# Designing a minibinder for 3-hydroxyacyl-CoA dehydrogenase

The target is a chordate 3-hydroxyacyl-CoA dehydrogenase, possibly a single domain of it.

Target sequence: MKLVEVIKTPMTSQKTFESLLDFSRALGKHPVACKDTPGFIVNRLLVPYLMEVVRLCERGEASKEDIDTAMKLGAGYPMGPFELLDYVGLDTTKFILDGWHEMDSKNPLFQPCPSLNKLVAEKKFGKKSGEGFYKYK

Starting binder: QRRYVIVYVIPDPGHPEDLLDGAYRTKPGDEGKNVLYVDDDLSDEEIRAKLEKFFDELERRQQ

Computed backbone of the complex, before any changes:
Amino acid sequence: MKLVEVIKTPMTSQKTFESLLDFSRALGKHPVACKDTPGFIVNRLLVPYLMEVVRLCERGEASKEDIDTAMKLGAGYPMGPFELLDYVGLDTTKFILDGWHEMDSKNPLFQPCPSLNKLVAEKKFGKKSGEGFYKYK
Amino acid sequence: QRRYVIVYVIPDPGHPEDLLDGAYRTKPGDEGKNVLYVDDDLSDEEIRAKLEKFFDELERRQQ
Repeated sequence: MKLVEVIKTPMTSQKTFESLLDFSRALGKHPVACKDTPGFIVNRLLVPYLMEVVRLCERGEASKEDIDTAMKLGAGYPMGPFELLDYVGLDTTKFILDGWHEMDSKNPLFQPCPSLNKLVAEKKFGKKSGEGFYKYK
Repeated sequence: QRRYVIVYVIPDPGHPEDLLDGAYRTKPGDEGKNVLYVDDDLSDEEIRAKLEKFFDELERRQQ
């Protein structure tokens, strides 16, 4: 519950920005600063990581089950990346990626992901729909 | 024309379905579950009040 990302735009006064940092700390949060980039810090890094996870599986280099196990046991993640994708929603993830791709179409990290697009086209959105990368009901 | 700062809070791990809320682009006044826009023309007292309200609401939803 501690992390707060405080996003400074080119139009933002230093005074308001510094007040937000100070008051966030006073209210028991840990503020970090970021410029106005898609996904700020956590999501800006998390979404490309999740897409590379899917691409690793697409290349046939490891199974989705083993990738989830490896990230949980090897990196201490509380949830494996395929589990997380199904929890968040594949439609939600695709919508975000498509939006970032439109903003910066040459960025290799924002390229469309065929496996993701296929599941969404099949209306397999994740846990909320009963099936995504895994089956739930 | 409006100048603002965006405040984004990472969701509690118990609610992973909301993790990507900050990845959407929204407008000021259209606050999401974890996103607050703070106008650049507010006094320190107004800024603190907005933050307190925002964090209190987030904690209520996380219960």

However plausible they seem, all structures and binding effects here are computed predictions, not measurements.

## Step 1: I6W and S43E

I6, in the binder's first strand, makes a backbone hydrogen bond with target I7 and rests against it; binder loop residue S43 has no lasting contact. Replacing them with tryptophan and glutamate is predicted to be tolerated, without a gain, so the starting design remains the best design so far. W6 keeps the strand pairing and also reaches target F40, while E43 stays free. The backbone bond probably matters more than extra bulk.

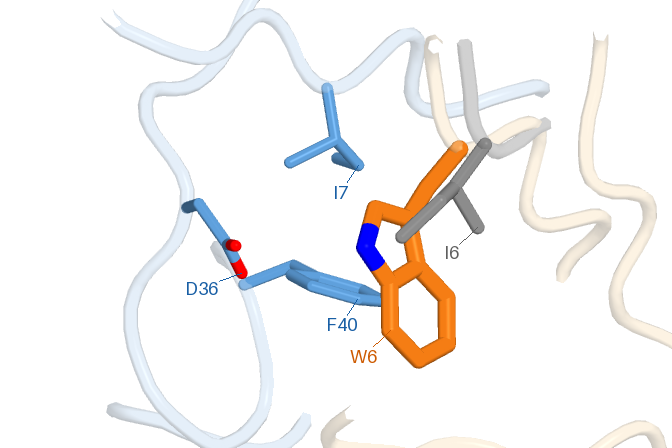
I6W beside target I7, D36 and F40, with the old side chain gray, the new one orange and target residues blue. Each close-up shows one of several predicted models, with close polar atoms joined by dashes; the discussion ignores those that don't recur across predictions.

## Step 2: I6K and F55L

Binder I6 becomes lysine, and F55, which touches target V4, L27 and K29 from the binder's second helix, becomes leucine. Predicted affinity is essentially unchanged, and neither substitution is kept. K6 preserves the pairing, touches target F40 and forms a salt bridge with D36, while the smaller L55 loses V4. These effects may cancel, or both may be minor.

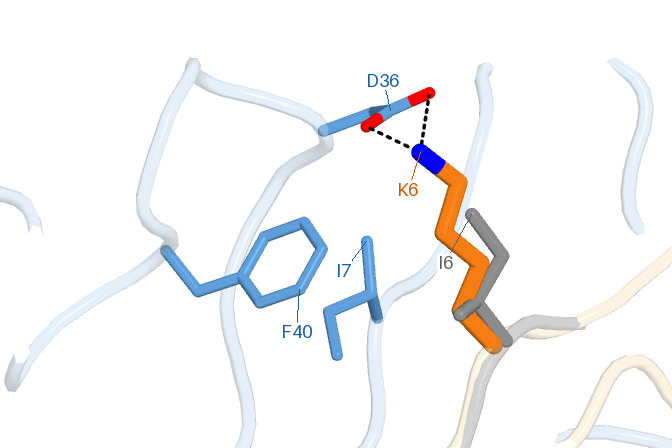
I6K with target I7, D36 and F40.

## Step 3: I47Y and L51K

I47 and L51 lie a turn apart on the binder's second helix, both against target L20 and F23. The pair of substitutions is predicted to be severely damaging and is discarded. Y47 leaves F23 for target T16 and S19, hydrogen bonding to S19, and binder D40 and D44 lose hydrogen bonds. K51 still touches L20 and F23. A charge on this nonpolar patch and a bulky ring beside it could both be costly.

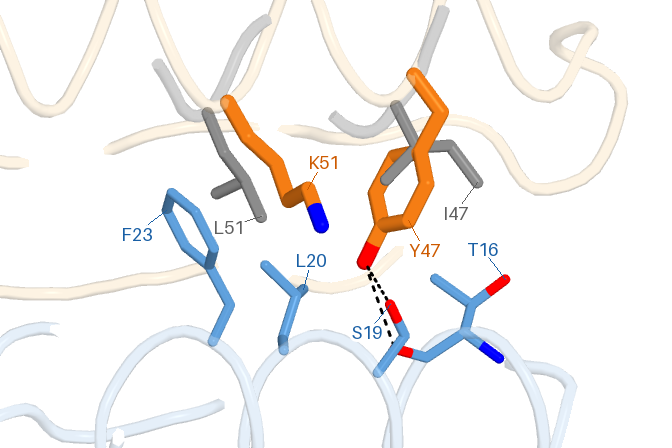
I47Y and L51K with target T16, S19, L20 and F23, the old binder laid onto the new pose.

## Step 4: A23K and I47Y

Tyrosine again replaces binder I47, now alongside lysine at A23, a first-helix residue that touches target N43 and I96 and hydrogen bonds to W100 through its backbone. This variant is predicted to bind more weakly and is dropped. K23 loses all of alanine's contacts. Y47 hydrogen bonds to target T16, while binder D44 loses its bonds to target K15 and S19. Tyrosine may disturb this polar cluster, though it is never tested alone.

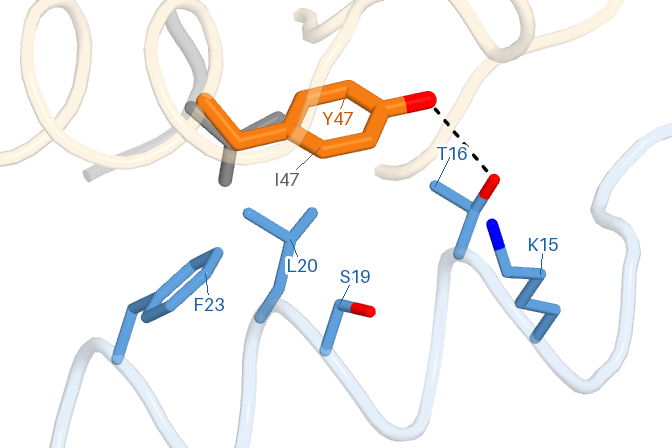
I47Y with target K15, T16, S19, L20 and F23.

## Step 5: I10L and Y24F

Binder I10, in the first strand, touches target L3 and V42; Y24, in the first helix, touches target T92, F95 and I96. Both conservative substitutions together are predicted to be tolerated, and the best design so far stands. L10 keeps the same partners and F24 loses only T92, suggesting that the tyrosine hydroxyl contributes little.

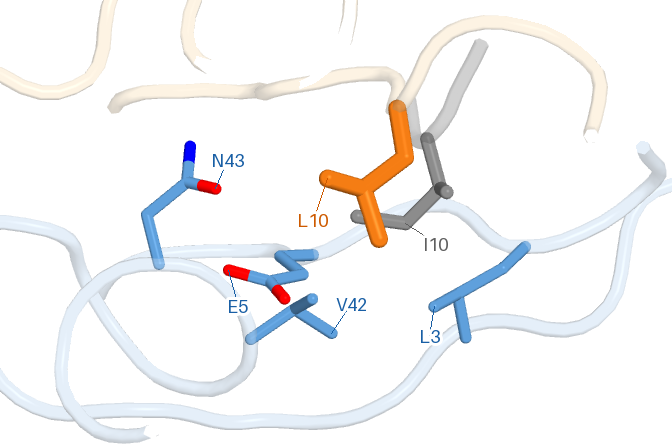
I10L with target L3, E5, V42 and N43.

## Step 6: D21S and R48Q

D21, in the binder's first helix, has no persistent partner, and R48, in the second, lies against target F23. Exchanging them for serine and glutamine is expected to leave affinity about level, so neither is retained. S21 stays free and Q48 still meets F23, a contact that apparently needs no positive charge.

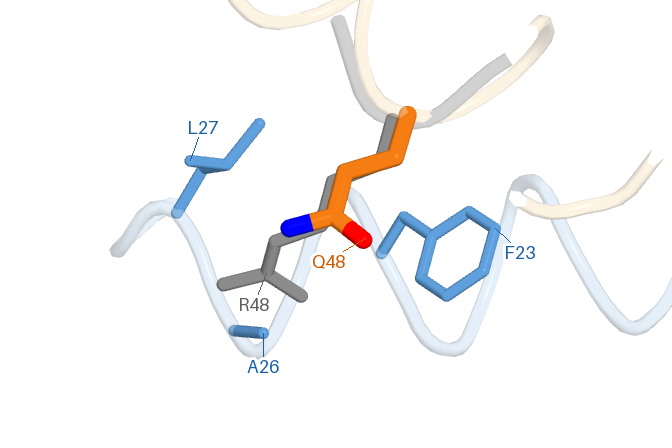
R48Q with target F23, A26 and L27.

## Step 7: P16F and E52L

Binder loop residue P16 sits against target M79 and Y87, and second-helix E52 against target L27. Making them phenylalanine and leucine brings no predicted gain or loss, and the design stays as it was. F16 adds target L84, and L52 keeps L27. More hydrophobic surface evidently need not help, perhaps because proline's rigidity also has value.

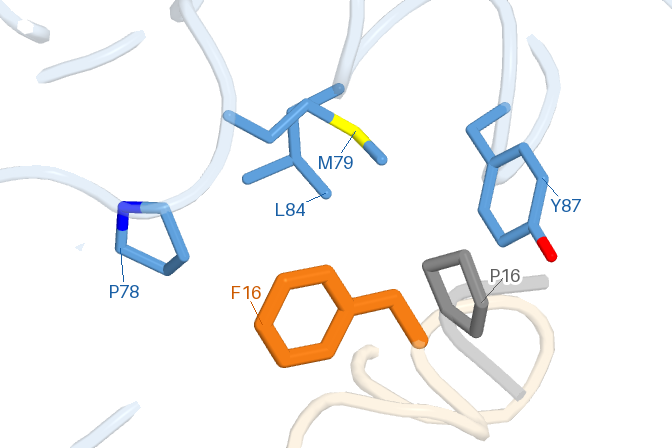
P16F with target P78, M79, L84 and Y87.

## Step 8: V9A and A23Q

Binder V9, in the first strand, touches target V4, while A23 lies by target N43, I96 and W100. Alanine and glutamine are predicted to be tolerated here, but are not carried forward. A9 touches target M1 instead. Q23 loses the W100 bond, yet keeps N43 and I96 and hydrogen bonds to the backbone of target G39. Unlike lysine, this neutral side chain finds a partner, which may compensate.

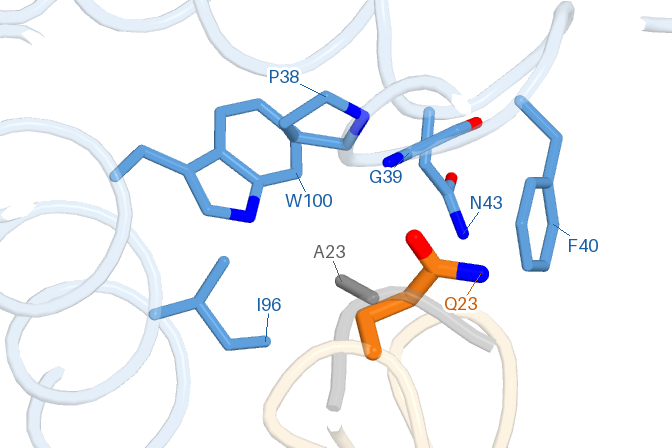
A23Q with target P38, G39, F40, N43, I96 and W100.

## Step 9: G22N and D39N

Binder G22, in the first helix, grazes target F40 and N43, and D39, in the second strand, grazes target T16. With asparagine at both, the predicted stability of the complex hardly moves, and neither is kept. N22 makes no lasting contact and N39 stays marginal, so both positions seem peripheral.

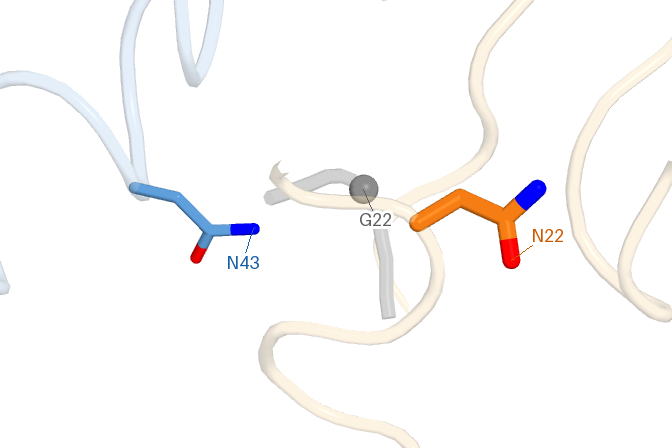
G22N with target N43.

## Step 10: I6A and E17F

Alanine replaces binder I6, the partner of target I7, and phenylalanine replaces binder loop residue E17, which brushes target Y87 and V88. The pair is predicted to destabilize the complex and is rejected. A6 loses both the packing and the backbone bond with I7. F17 reaches target V42, L46 and L84, while binder L19 loses L46 and L84. Weakened strand pairing, displacement of L19, or both could explain the result.

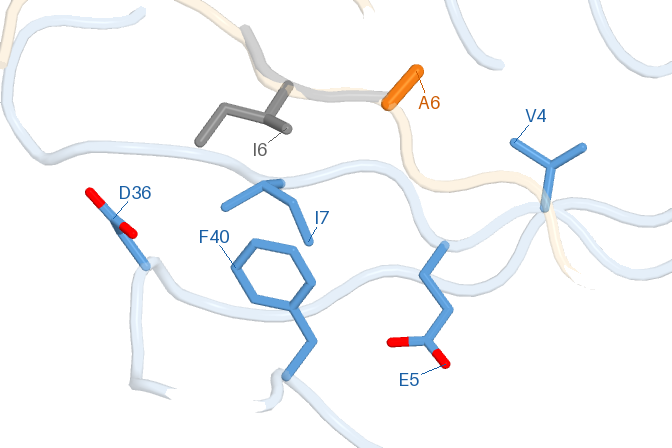
I6A with target V4, E5, I7, D36 and F40.

## Step 11: L51W and E59W

On the binder's second helix, L51 contacts target L20 and F23, and E59 forms a salt bridge with target K29. Tryptophan at both is expected to reduce affinity, so the starting design stays. W51 shifts to target V4, S24 and L27, and W59 finds no partner. The large ring may fit poorly in leucine's place, but the lost salt bridge could also be responsible.

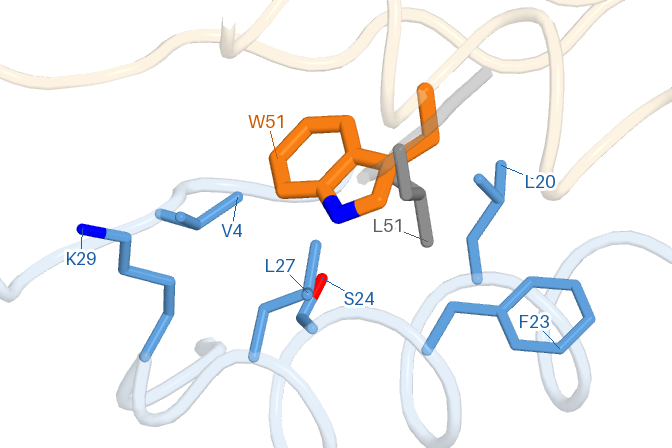
L51W with target V4, L20, F23, S24, L27 and K29.

## Step 12: I10A and R25I

Binder I10 touches target L3 and V42, and binder loop residue R25 forms a salt bridge with target D36. Alanine and isoleucine in their places are predicted to be tolerated, though not adopted. A10 loses its contacts, I25 trades the salt bridge for target F40, and binder T26 reaches target M103. The new packing may offset the losses.

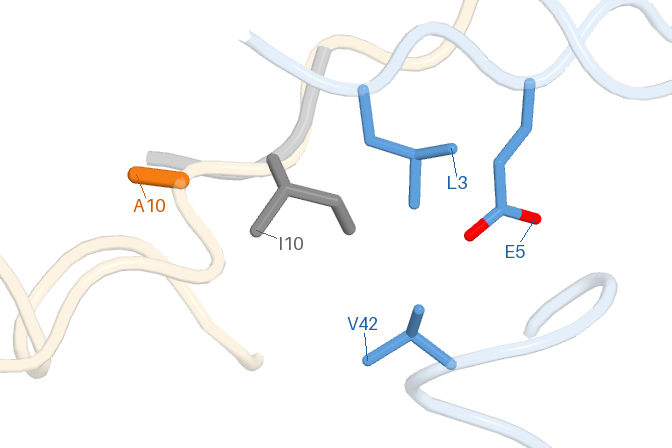
I10A with target L3, E5 and V42.

## Step 13: I47N and R48Y

Binder I47, against target L20 and F23, becomes asparagine, and R48, also against F23, becomes tyrosine. The variant is predicted to bind about as tightly as before and is set aside. N47 keeps only F23, while Y48 spans F23 and L27. Position 47 apparently need not be hydrophobic, at least with this neighbor.

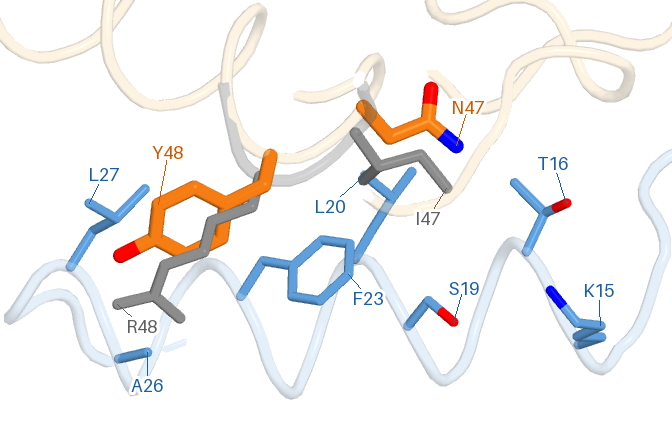
I47N and R48Y with target K15, T16, S19, L20, F23, A26 and L27.

## Step 14: Y8N and R48K

Y8, in the binder's first strand, pairs with the backbone of target E5, touches E5 and F40, and hydrogen bonds to N43; binder R48 lies against target F23. Asparagine and lysine here are predicted to be advantageous, and this becomes the best design so far. N8 keeps the pairing and F40, exchanging the N43 bond for another to E5. K48 keeps F23. A smaller residue at 8 may let the strands settle together, though the two effects cannot be separated.

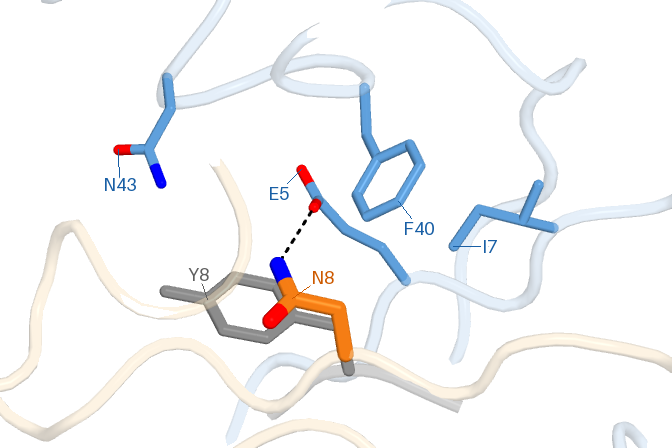
Y8N with target E5, I7, F40 and N43.

## Step 15: D44L and I47Q

D44, on the binder's second helix, forms a salt bridge with target K15, hydrogen bonds to S19 and touches F23; binder I47 contacts target L20 and F23. Relative to the step 14 design, leucine and glutamine make little predicted difference and are not kept. L44 only skims S19, and Q47 only skims T16 and L20. The contacts do not explain why these losses cost so little.

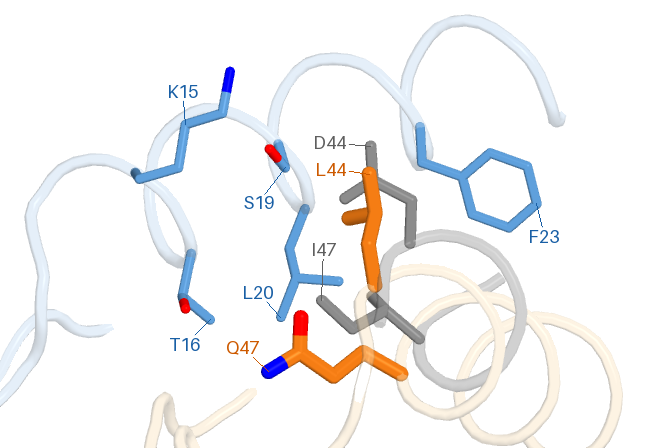
D44L and I47Q with target K15, T16, S19, L20 and F23.

## Step 16: G14L and E17I

In the binder loop after the first strand, G14 and E17 lightly brush target Y87, and E17 also V88. Leucine and isoleucine are predicted to be tolerated, leaving the step 14 design in place. L14 reaches target P78, while I17 stays marginal. The added contact is probably too exposed to matter.

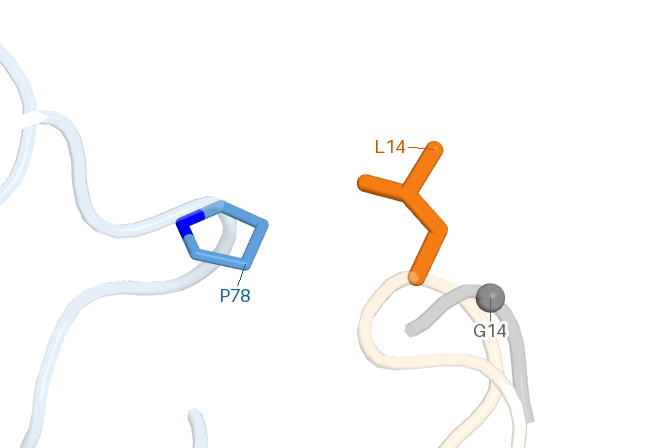
G14L with target P78.

## Step 17: Y24K and I47Q

Binder Y24, now against target F95 and I96, becomes lysine, and I47, against target L20 and F23, again becomes glutamine. The result is a predicted gain, and both substitutions join the best design so far. K24 keeps both partners, presumably through its hydrocarbon stem, and Q47 makes only light contact. Binder L20 regains target V47. Comparison with step 15 hints that lysine helps, but D44L could have masked a benefit from glutamine there.

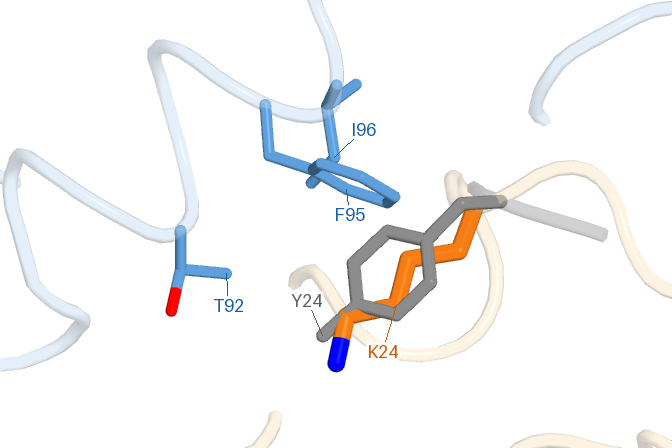
Y24K with target T92, F95 and I96.

## Step 18: N8E and G32S

Binder N8 hydrogen bonds to target E5 and touches F40, while binder loop residue G32 has no lasting contact. Glutamate and serine are expected to enhance affinity over the step 17 design, and both are kept. E8 retains the backbone bond and F40 but brings a like charge near E5, and S32 stays free, so the local contacts do not explain the gain. Binder Y4 gains a backbone bond with target M11, and binder V7 regains target L20, suggesting a better-seated strand.

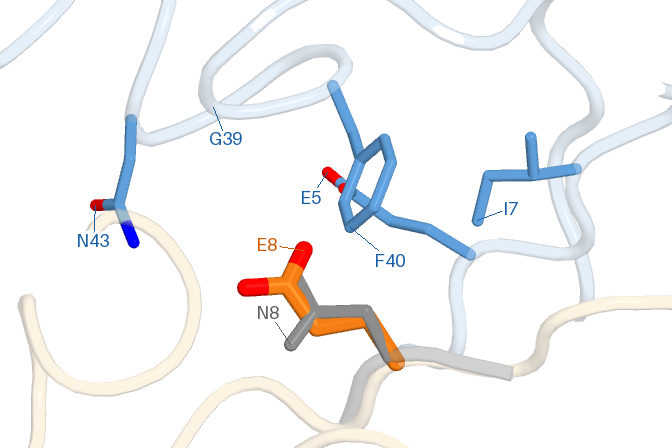
N8E with target E5, I7, G39, F40 and N43.

## The final design

The overall best comes from step 18 and carries Y8E, Y24K, G32S, I47Q and R48K. It is predicted to bind far more tightly than the starting design, with a confidently modelled interface.

Final binder: QRRYVIVEVIPDPGHPEDLLDGAKRTKPGDESKNVLYVDDDLSDEEQKAKLEKFFDELERRQQ

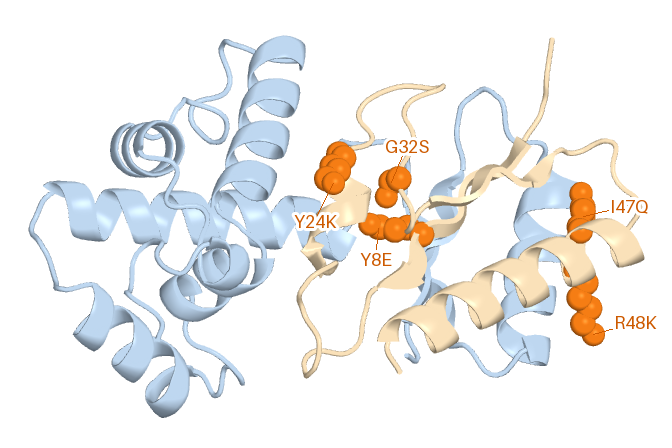
The final complex, with the target pale blue, the binder pale orange and side chains that differ from the start as orange spheres.

## What this target wants from a binder

The predictions favor a binder strand whose positions 4, 6, 8 and 10 pair through the backbone with target M11, I7, E5 and L3. Position 6 accepts varied side chains large enough to reach target I7. At position 8, the favored designs have asparagine or glutamate in place of tyrosine.

On the first helix, binder L19 and L20 cover target L46, V47, L84, V88 and I96, although neither leucine is varied. Alanine or glutamine suits position 23, and lysine can serve at 24 against target F95 and I96.

On the second helix, the favored design lays L51 and F55 across target V4, L20, F23 and L27, with glutamine at 47 and lysine at 48 alongside. Binder R25, D44 and E59 form salt bridges with target D36, K15 and K29, though the first two appear dispensable.

The predictions argue against tyrosine at binder position 47 and lysine or tryptophan at 51. They also call for caution with A6, F17, K23 and W59, although every one of these substitutions is tested only in a pair. Adding hydrophobic bulk at the rim brings no predicted gain.